# Fitting a helical minibinder to a PadR-like regulator

A phenylalanine, the last in a row of three along one helix, stood out at the chosen site on an archaeal transcriptional regulator of the PadR-like family. Leucines and isoleucines extended this nonpolar surface, and charged residues lined its edges. All structures and binding effects described here were predicted by computation, and none was measured in a laboratory.

Target sequence (possibly a single domain): MVELLKCTNKKGKKLGLITIYIFHTLKKKPKSGYEILSEIRQKCGNEWSPSKGTIYPLLKQLEQEQLIRIKNVGPRSKNIFELSPKGRRLLLSMCKEKKELKERFSYFRNLFADILGQEKMDIFNLILEIKETSITKSKKGEVKRILQNCLSKLKKIE

Starting binder, 94 residues: MSKKLIKALEDHGDAYVDLMQKGKIYDDLEDEFEDSNDDDDDELIEEARYIYLRKFVKFEEASYKNLIAFAEEEGDKKNLKRVKKLAKKWKKKQ

Modelled complex:
Amino acid sequence: MVELLKCTNKKGKKLGLITIYIFHTLKKKPKSGYEILSEIRQKCGNEWSPSKGTIYPLLKQLEQEQLIRIKNVGPRSKNIFELSPKGRRLLLSMCKEKKELKERFSYFRNLFADILGQEKMDIFNLILEIKETSITKSKKGEVKRILQNCLSKLKKIE
Amino acid sequence: MSKKLIKALEDHGDAYVDLMQKGKIYDDLEDEFEDSNDDDDDELIEEARYIYLRKFVKFEEASYKNLIAFAEEEGDKKNLKRVKKLAKKWKKKQ
């Protein structure tokens, strides 16, 4: 588990979500570093995106570890990268943990609905969301006033 | 509601909130340290992942306890037996 999220270089540097994205996008088709960077910028917006100084050293590290490889040299001598068999296996391993957690969460949601009934489950989920949202707000006085009003109205229901 | 069901509901809610907060910390650390070459940053991300996974297990435990308490409150013998068996099997895998 822990090893699935570690950086692939010899220093154990993190690879994070950018590496997962690189593996996913190269799984679809080979691409240049510029195409990969452009896609990340489009998806993440200009507020946050990796710099050239981040993405190209990362691509070099992934290639040195044989997780991606140069398929050919395209127009203007651009390296065209592709996902290697080793990189494909690593991607599958990294995605398995997140998929497994999602399935485990869904399992409980379905079990609650089966036992409680959907109507009680819907109310329970709303209460959980209210609790989580209320705790994260900075204006505690306003939160309290809203919740007190909600409670007052609920008490009047038959 | 029985005191047992009230406690189970409170514990489940606390575990849910804790899980959501630790997940956000883990995601934020991964986003913030993408450019980092610092080995200390790698350890922070790994620690956050470990904490998140532990909170996930706590949420699962609280979920089973909530379902058990609910089935007991309702007198639902079939689902009580079912959930207790599922919880016992789940616990052995931990």

Each candidate was made by mutating the incumbent, the best binder so far, and was compared with it.

## Phe70→Met

Phe70→Met, in the binder's second helix, brought a predicted loss. The ring had rested against the target's Ile115, Leu116 and Lys120. As the binder shifted, methionine kept Leu116 but otherwise met Phe112 and Phe124. A flexible chain may have filled this space less well, and the starting design remained the incumbent.

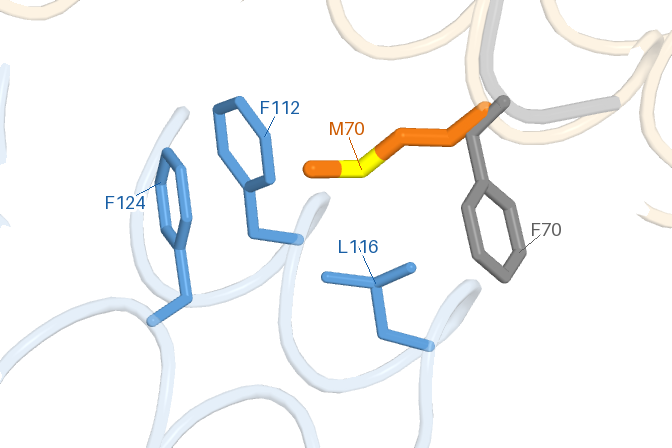
Phe70→Met near target Phe112, Leu116 and Phe124, with the old binder overlaid on the new pose (old side chain gray, new orange, target residues blue). Only one of the repeated predictions is pictured each time, with dashes for its possible hydrogen bonds; a bond that most other predictions lack is treated as absent in the text.

## His12→Thr and Gln21→Tyr

With His12→Thr and Gln21→Tyr in the first helix, the candidate was predicted to bind more weakly and was discarded. Histidine had leaned on target Phe112 and Phe124, which the shorter threonine only grazed. Tyrosine lost glutamine's faint contact with target Ile135, and the pose moved. Either mutation could have contributed.

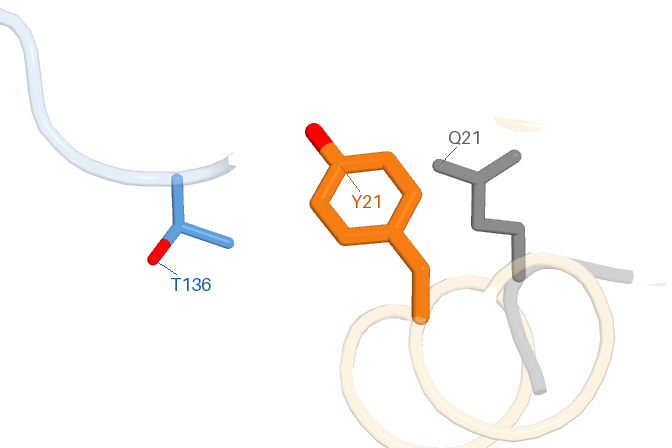
Gln21→Tyr near target Thr136, with the old binder overlaid on the new pose.

## Val17→Asn, Leu67→Phe and Arg82→Phe

Combining Val17→Asn, Leu67→Phe and Arg82→Phe caused a large predicted loss, and none was kept. No reliable binding arrangement emerged. Val17 had touched target Lys131, Glu132 and Ile135, while Leu67 had sat against Leu111, Phe112 and Ile115. Phenylalanine could not replace Arg82's salt bridge to target Asp114, but the individual costs were unresolved.

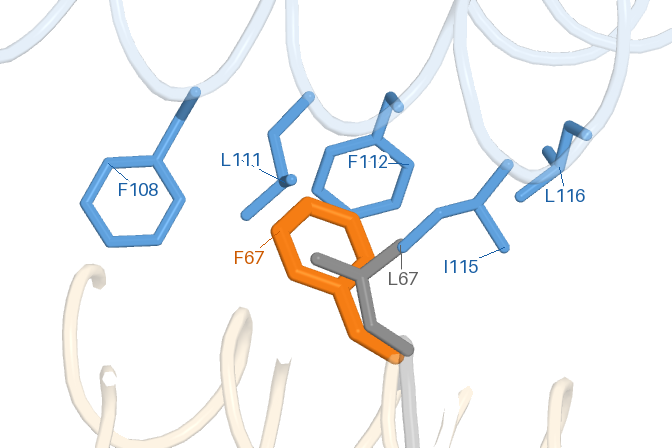
Leu67→Phe overlaid on the earlier pose, among target Phe108, Leu111, Phe112, Ile115 and Leu116.

## Glu34→Tyr and Asn79→Phe

Glu34→Tyr, in a loop, and Asn79→Phe, in the third helix, yielded a predicted gain and a new incumbent. Glutamate had brushed target Leu17 and Ile18, whereas tyrosine found no consistent partner. Asparagine had touched target Ile115, and phenylalanine reached Leu111 too, plausibly a better match for these nonpolar groups.

The binder also resettled: His12 gained target Leu128, Phe70 gained Phe112, and Leu67 exchanged Ile115 for Phe108. Neither mutation was tested alone.

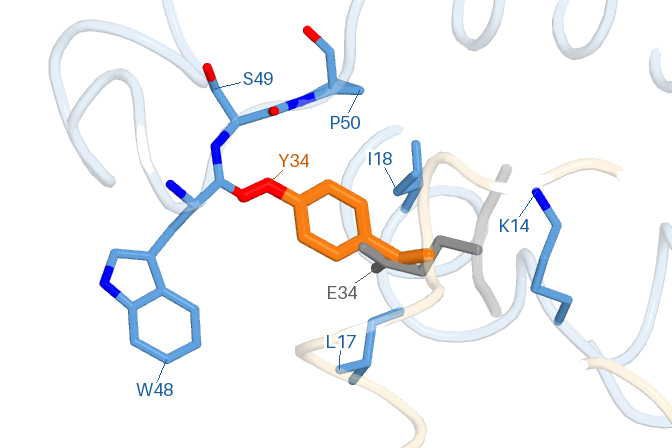
Glu34→Tyr near target Lys14, Leu17, Ile18, Trp48, Ser49 and Pro50.

## Asn66→Leu

The candidate carrying Asn66→Leu was predicted to bind more tightly and became the incumbent. From the second helix, asparagine had contacted target Phe112. Leucine, in an adjusted pose, spanned Phe112 and Phe124. Burying an amide without hydrogen-bond partners is costly, so a similarly sized hydrocarbon probably suited these rings better.

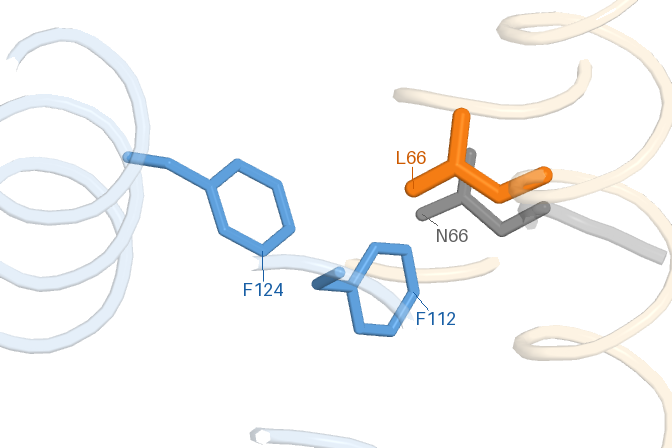
Asn66→Leu beside target Phe112 and Phe124.

## Phe33→Val, Leu67→Met and Phe70→Leu

A predicted loss followed Phe33→Val, Leu67→Met and Phe70→Leu, leaving the incumbent in place. Loop residue 33 moved from skimming target Leu17 to contacting Lys13 and Lys14. Residues 67 and 70 kept their partners around target Phe112, but the binder shifted and its Phe79 left target Leu111. Keeping the same nonpolar neighbours may not have preserved the fit.

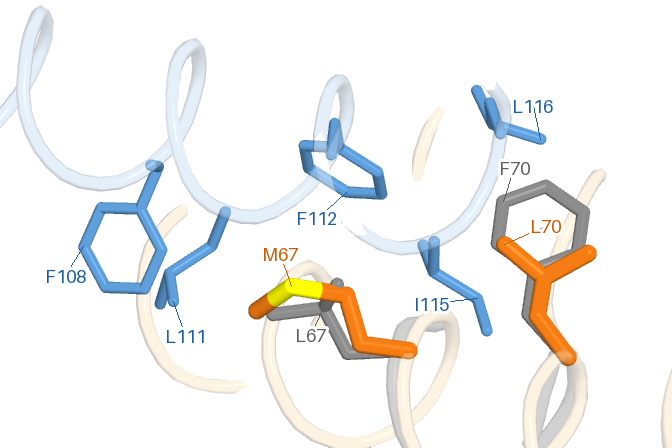
Leu67→Met and Phe70→Leu with target Phe108, Leu111, Phe112, Ile115 and Leu116.

## Tyr26→Glu and Phe59→Gln

Tyr26→Glu with Phe59→Gln was predicted to bind far more weakly and was rejected. Tyr26, in the first helix, had lain against target Lys98, and Phe59, in the second, against Phe105. The candidate could not be placed with confidence, perhaps because polar side chains had replaced both packing surfaces.

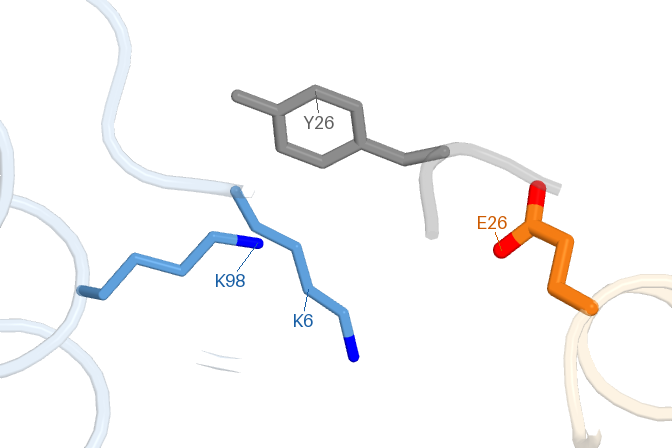
Tyr26→Glu overlaid on the earlier pose, near target Lys6 and Lys98.

## Met20→Lys

Met20→Lys left predicted binding essentially unchanged and was not adopted. Both side chains reached from the first helix to target Glu132. Despite the opposite charges, lysine simply rested against the glutamate without forming a salt bridge.

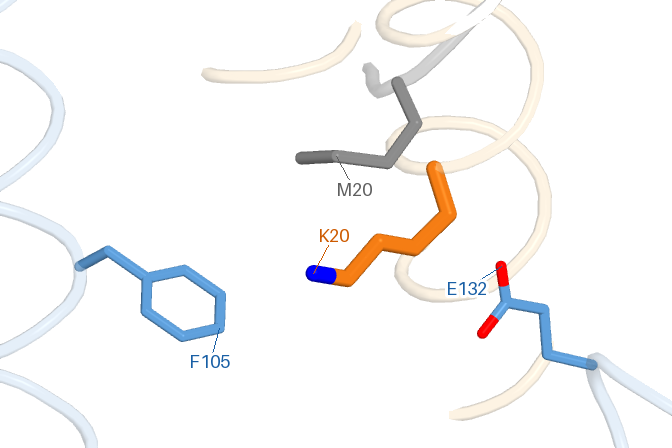
Met20→Lys near target Phe105 and Glu132.

## Met20→Ile and Glu74→Val

Predicted binding held level with Met20→Ile and Glu74→Val, so the incumbent stood. Isoleucine retained the contact with target Glu132. In a shifted pose, valine gave up the second helix's salt bridge to target Lys120 and only grazed Ile115. That ion pair appeared dispensable, at least in this combination.

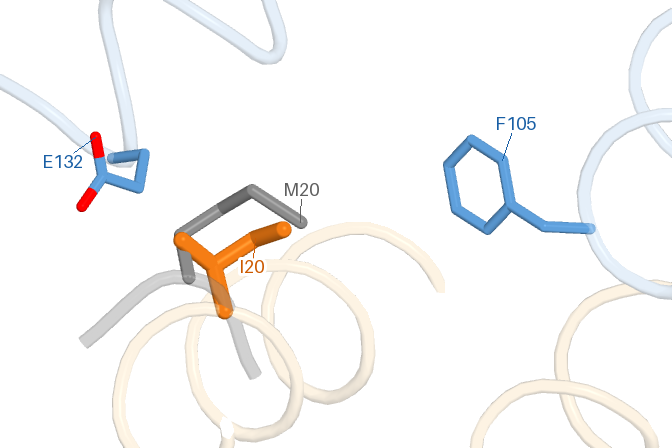
Met20→Ile near target Phe105 and Glu132.

## Asp31→Leu, Glu46→Leu and Glu60→Asp

Asp31→Leu, Glu46→Leu and Glu60→Asp produced a large predicted loss and were dropped. The resulting pose was uncertain. Only Glu60, in the second helix, had held steady contacts, pairing with target Arg104 and lying against Phe108. The shorter aspartate may have fallen short, although the new leucines could also have disturbed the binder.

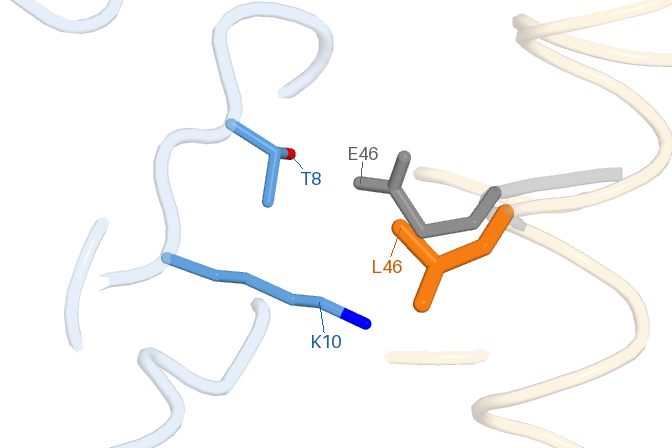
Glu46→Leu overlaid on the earlier pose, near target Thr8 and Lys10.

## Met20→Lys, Ile45→Val and Phe59→Trp

Together, Met20→Lys, Ile45→Val and Phe59→Trp gave a predicted gain, and all passed into the new incumbent. Lysine, previously neutral alone, again touched target Glu132, while valine lost isoleucine's marginal contact with target Leu17. Tryptophan covered target Phe108 as well as phenylalanine's partner, Phe105, making the broader ring a likely but unproven cause. Elsewhere, binder Tyr64 gained a hydrogen bond to target Tyr107, and binder His12 left Phe112.

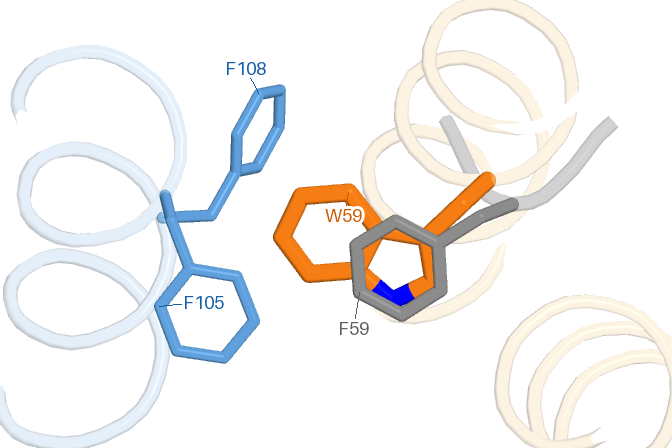
Phe59→Trp beside target Phe105 and Phe108.

## Asp42→Pro, Leu66→Arg and Phe79→Tyr

The candidate with Asp42→Pro, Leu66→Arg and Phe79→Tyr was predicted to bind more weakly and was set aside. Proline gave residue 42 new contacts with target Leu17 and Trp48. Tyrosine hydrogen-bonded to the backbone of target Leu111, where phenylalanine had packed, and touched Asp114 and Ile115. Arginine kept target Phe112 but lost Phe124.

As the pose changed, binder Leu9 and Phe70 replaced His12 against target Phe124, and binder Ser63 left Phe112. A charge amid the aromatic rings may have outweighed the added contacts.

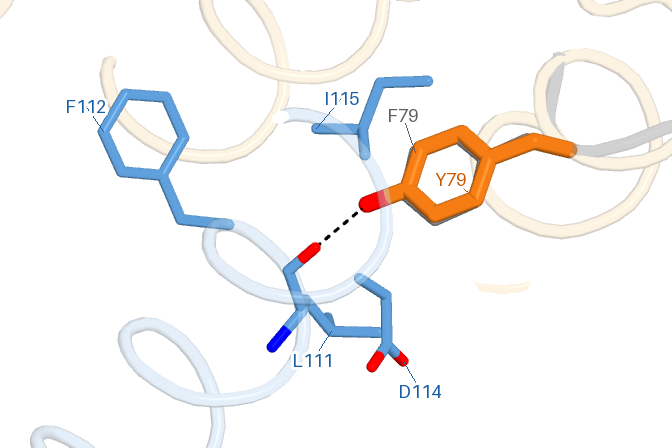
Phe79→Tyr with target Leu111, Phe112, Asp114 and Ile115, the old binder overlaid on the new pose.

## Phe56→Met

Phe56→Met made no appreciable predicted difference and was not retained. This second-helix residue kept target Arg104 and Phe105 but released Leu101. The binder moved, parting its Tyr16 from target Phe105 and its Leu53 from Leu101. Binder Leu19 now met Phe105, and Tyr26 hydrogen-bonded to target Glu97, possibly compensating.

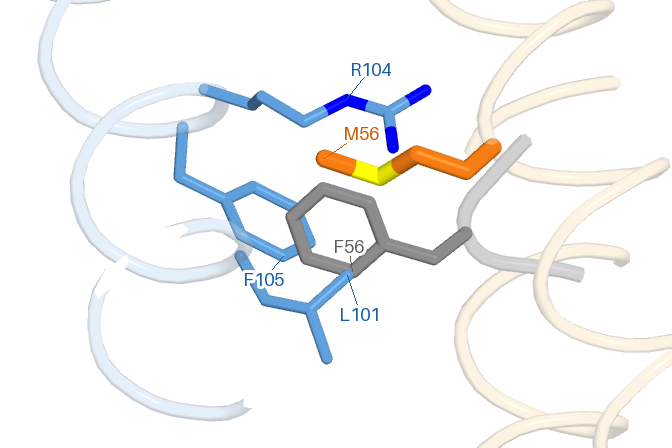
Phe56→Met near target Leu101, Arg104 and Phe105.

## Glu32→Asp, Ala71→Trp and Asp76→Phe

A large predicted loss ruled out Glu32→Asp, Ala71→Trp and Asp76→Phe. Glu32 had lacked a steady partner, whereas Ala71 in the second helix had brushed target Ile115 and Asp76 in the following loop had rested on it. Two bulky rings might have crowded that spot, but no dependable pose was available to check.

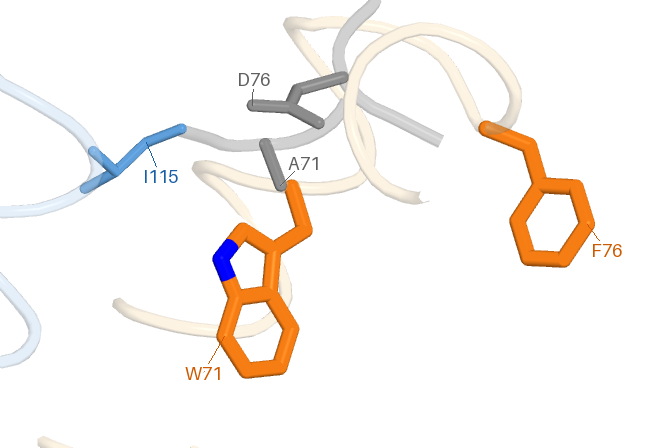
Ala71→Trp and Asp76→Phe overlaid on the earlier pose, beside target Ile115.

## Leu29→Glu, Phe33→Trp and Glu60→Asp

Leu29→Glu, Phe33→Trp and Glu60→Asp were predicted to weaken binding greatly and were abandoned. The binder's position was again uncertain. Leu29 had made no lasting target contact, while Phe33 had lain on target Gly16 and Leu17. Both candidates that shortened Glu60 had fared poorly, casting suspicion on its link to target Arg104 without isolating it.

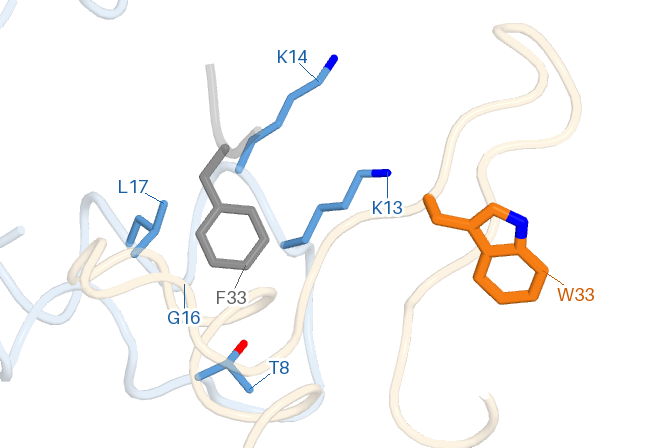
Phe33→Trp overlaid on the earlier pose, near target Thr8, Lys13, Lys14, Gly16 and Leu17.

## Val17→Tyr and Phe56→Asp

With Val17→Tyr and Phe56→Asp came a large predicted loss, and the incumbent stayed. Tyrosine kept target Ile135 but lost valine's contacts with Lys131 and Glu132. Aspartate left target Leu101, Arg104 and Phe105 altogether. The displaced binder formed a salt bridge from its Asp38 to target Lys43, while its Leu53 lost target Leu101. Since methionine had been tolerated, position 56 may have needed nonpolar bulk more than a ring.

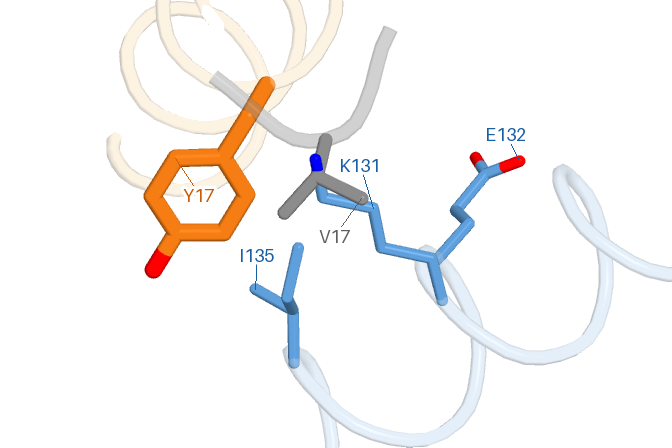
Val17→Tyr near target Lys131, Glu132 and Ile135.

## The final design and the target's preferences

The best design carried Met20→Lys, Glu34→Tyr, Ile45→Val, Phe59→Trp, Asn66→Leu and Asn79→Phe. It was predicted to bind far more tightly than the start, with a confidently modelled interface in which Tyr34 now rested on target Cys44 and Trp48.

Final sequence: MSKKLIKALEDHGDAYVDLKQKGKIYDDLEDEFYDSNDDDDDELVEEARYIYLRKFVKWEEASYKLLIAFAEEEGDKKFLKRVKKLAKKWKKKQ

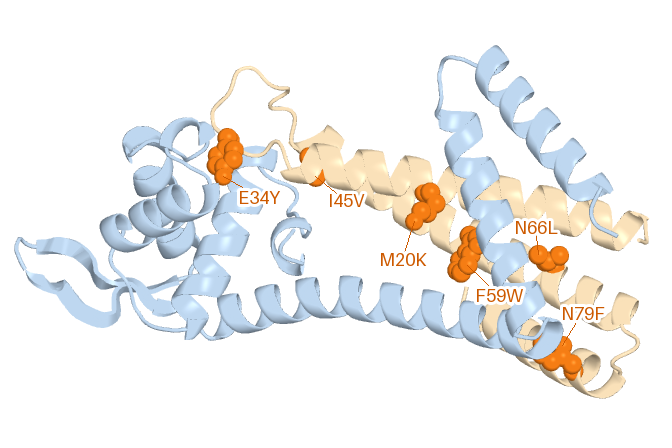
The final complex, with the target pale blue, the binder pale orange and side chains that differ from the start as orange spheres.

The predictions favored continuous nonpolar cover from the binder's second helix: phenylalanine or methionine at 56 and a large aromatic at 59 over target Phe105, leucine at 66 between Phe112 and Phe124, and Leu67 and Phe70 around Phe112. Binder Phe79 extended this cover to target Leu111 and Ile115, while His12 and Val17 met the target helix running from Phe124 to Ile135. Of the gains, only that from Leu66 was isolated.

At the edges, the favored design paired binder Asp14, Arg49, Glu60 and Arg82 with target Lys131, Glu97, Arg104 and Asp114, respectively. Binder position 20 accepted varied side chains. The predictions argued against methionine at 70 and, on the weaker evidence of combined mutations, against polar or charged residues at 56, 59 and 66, shortening Glu60, or adding large rings at 71 and 76.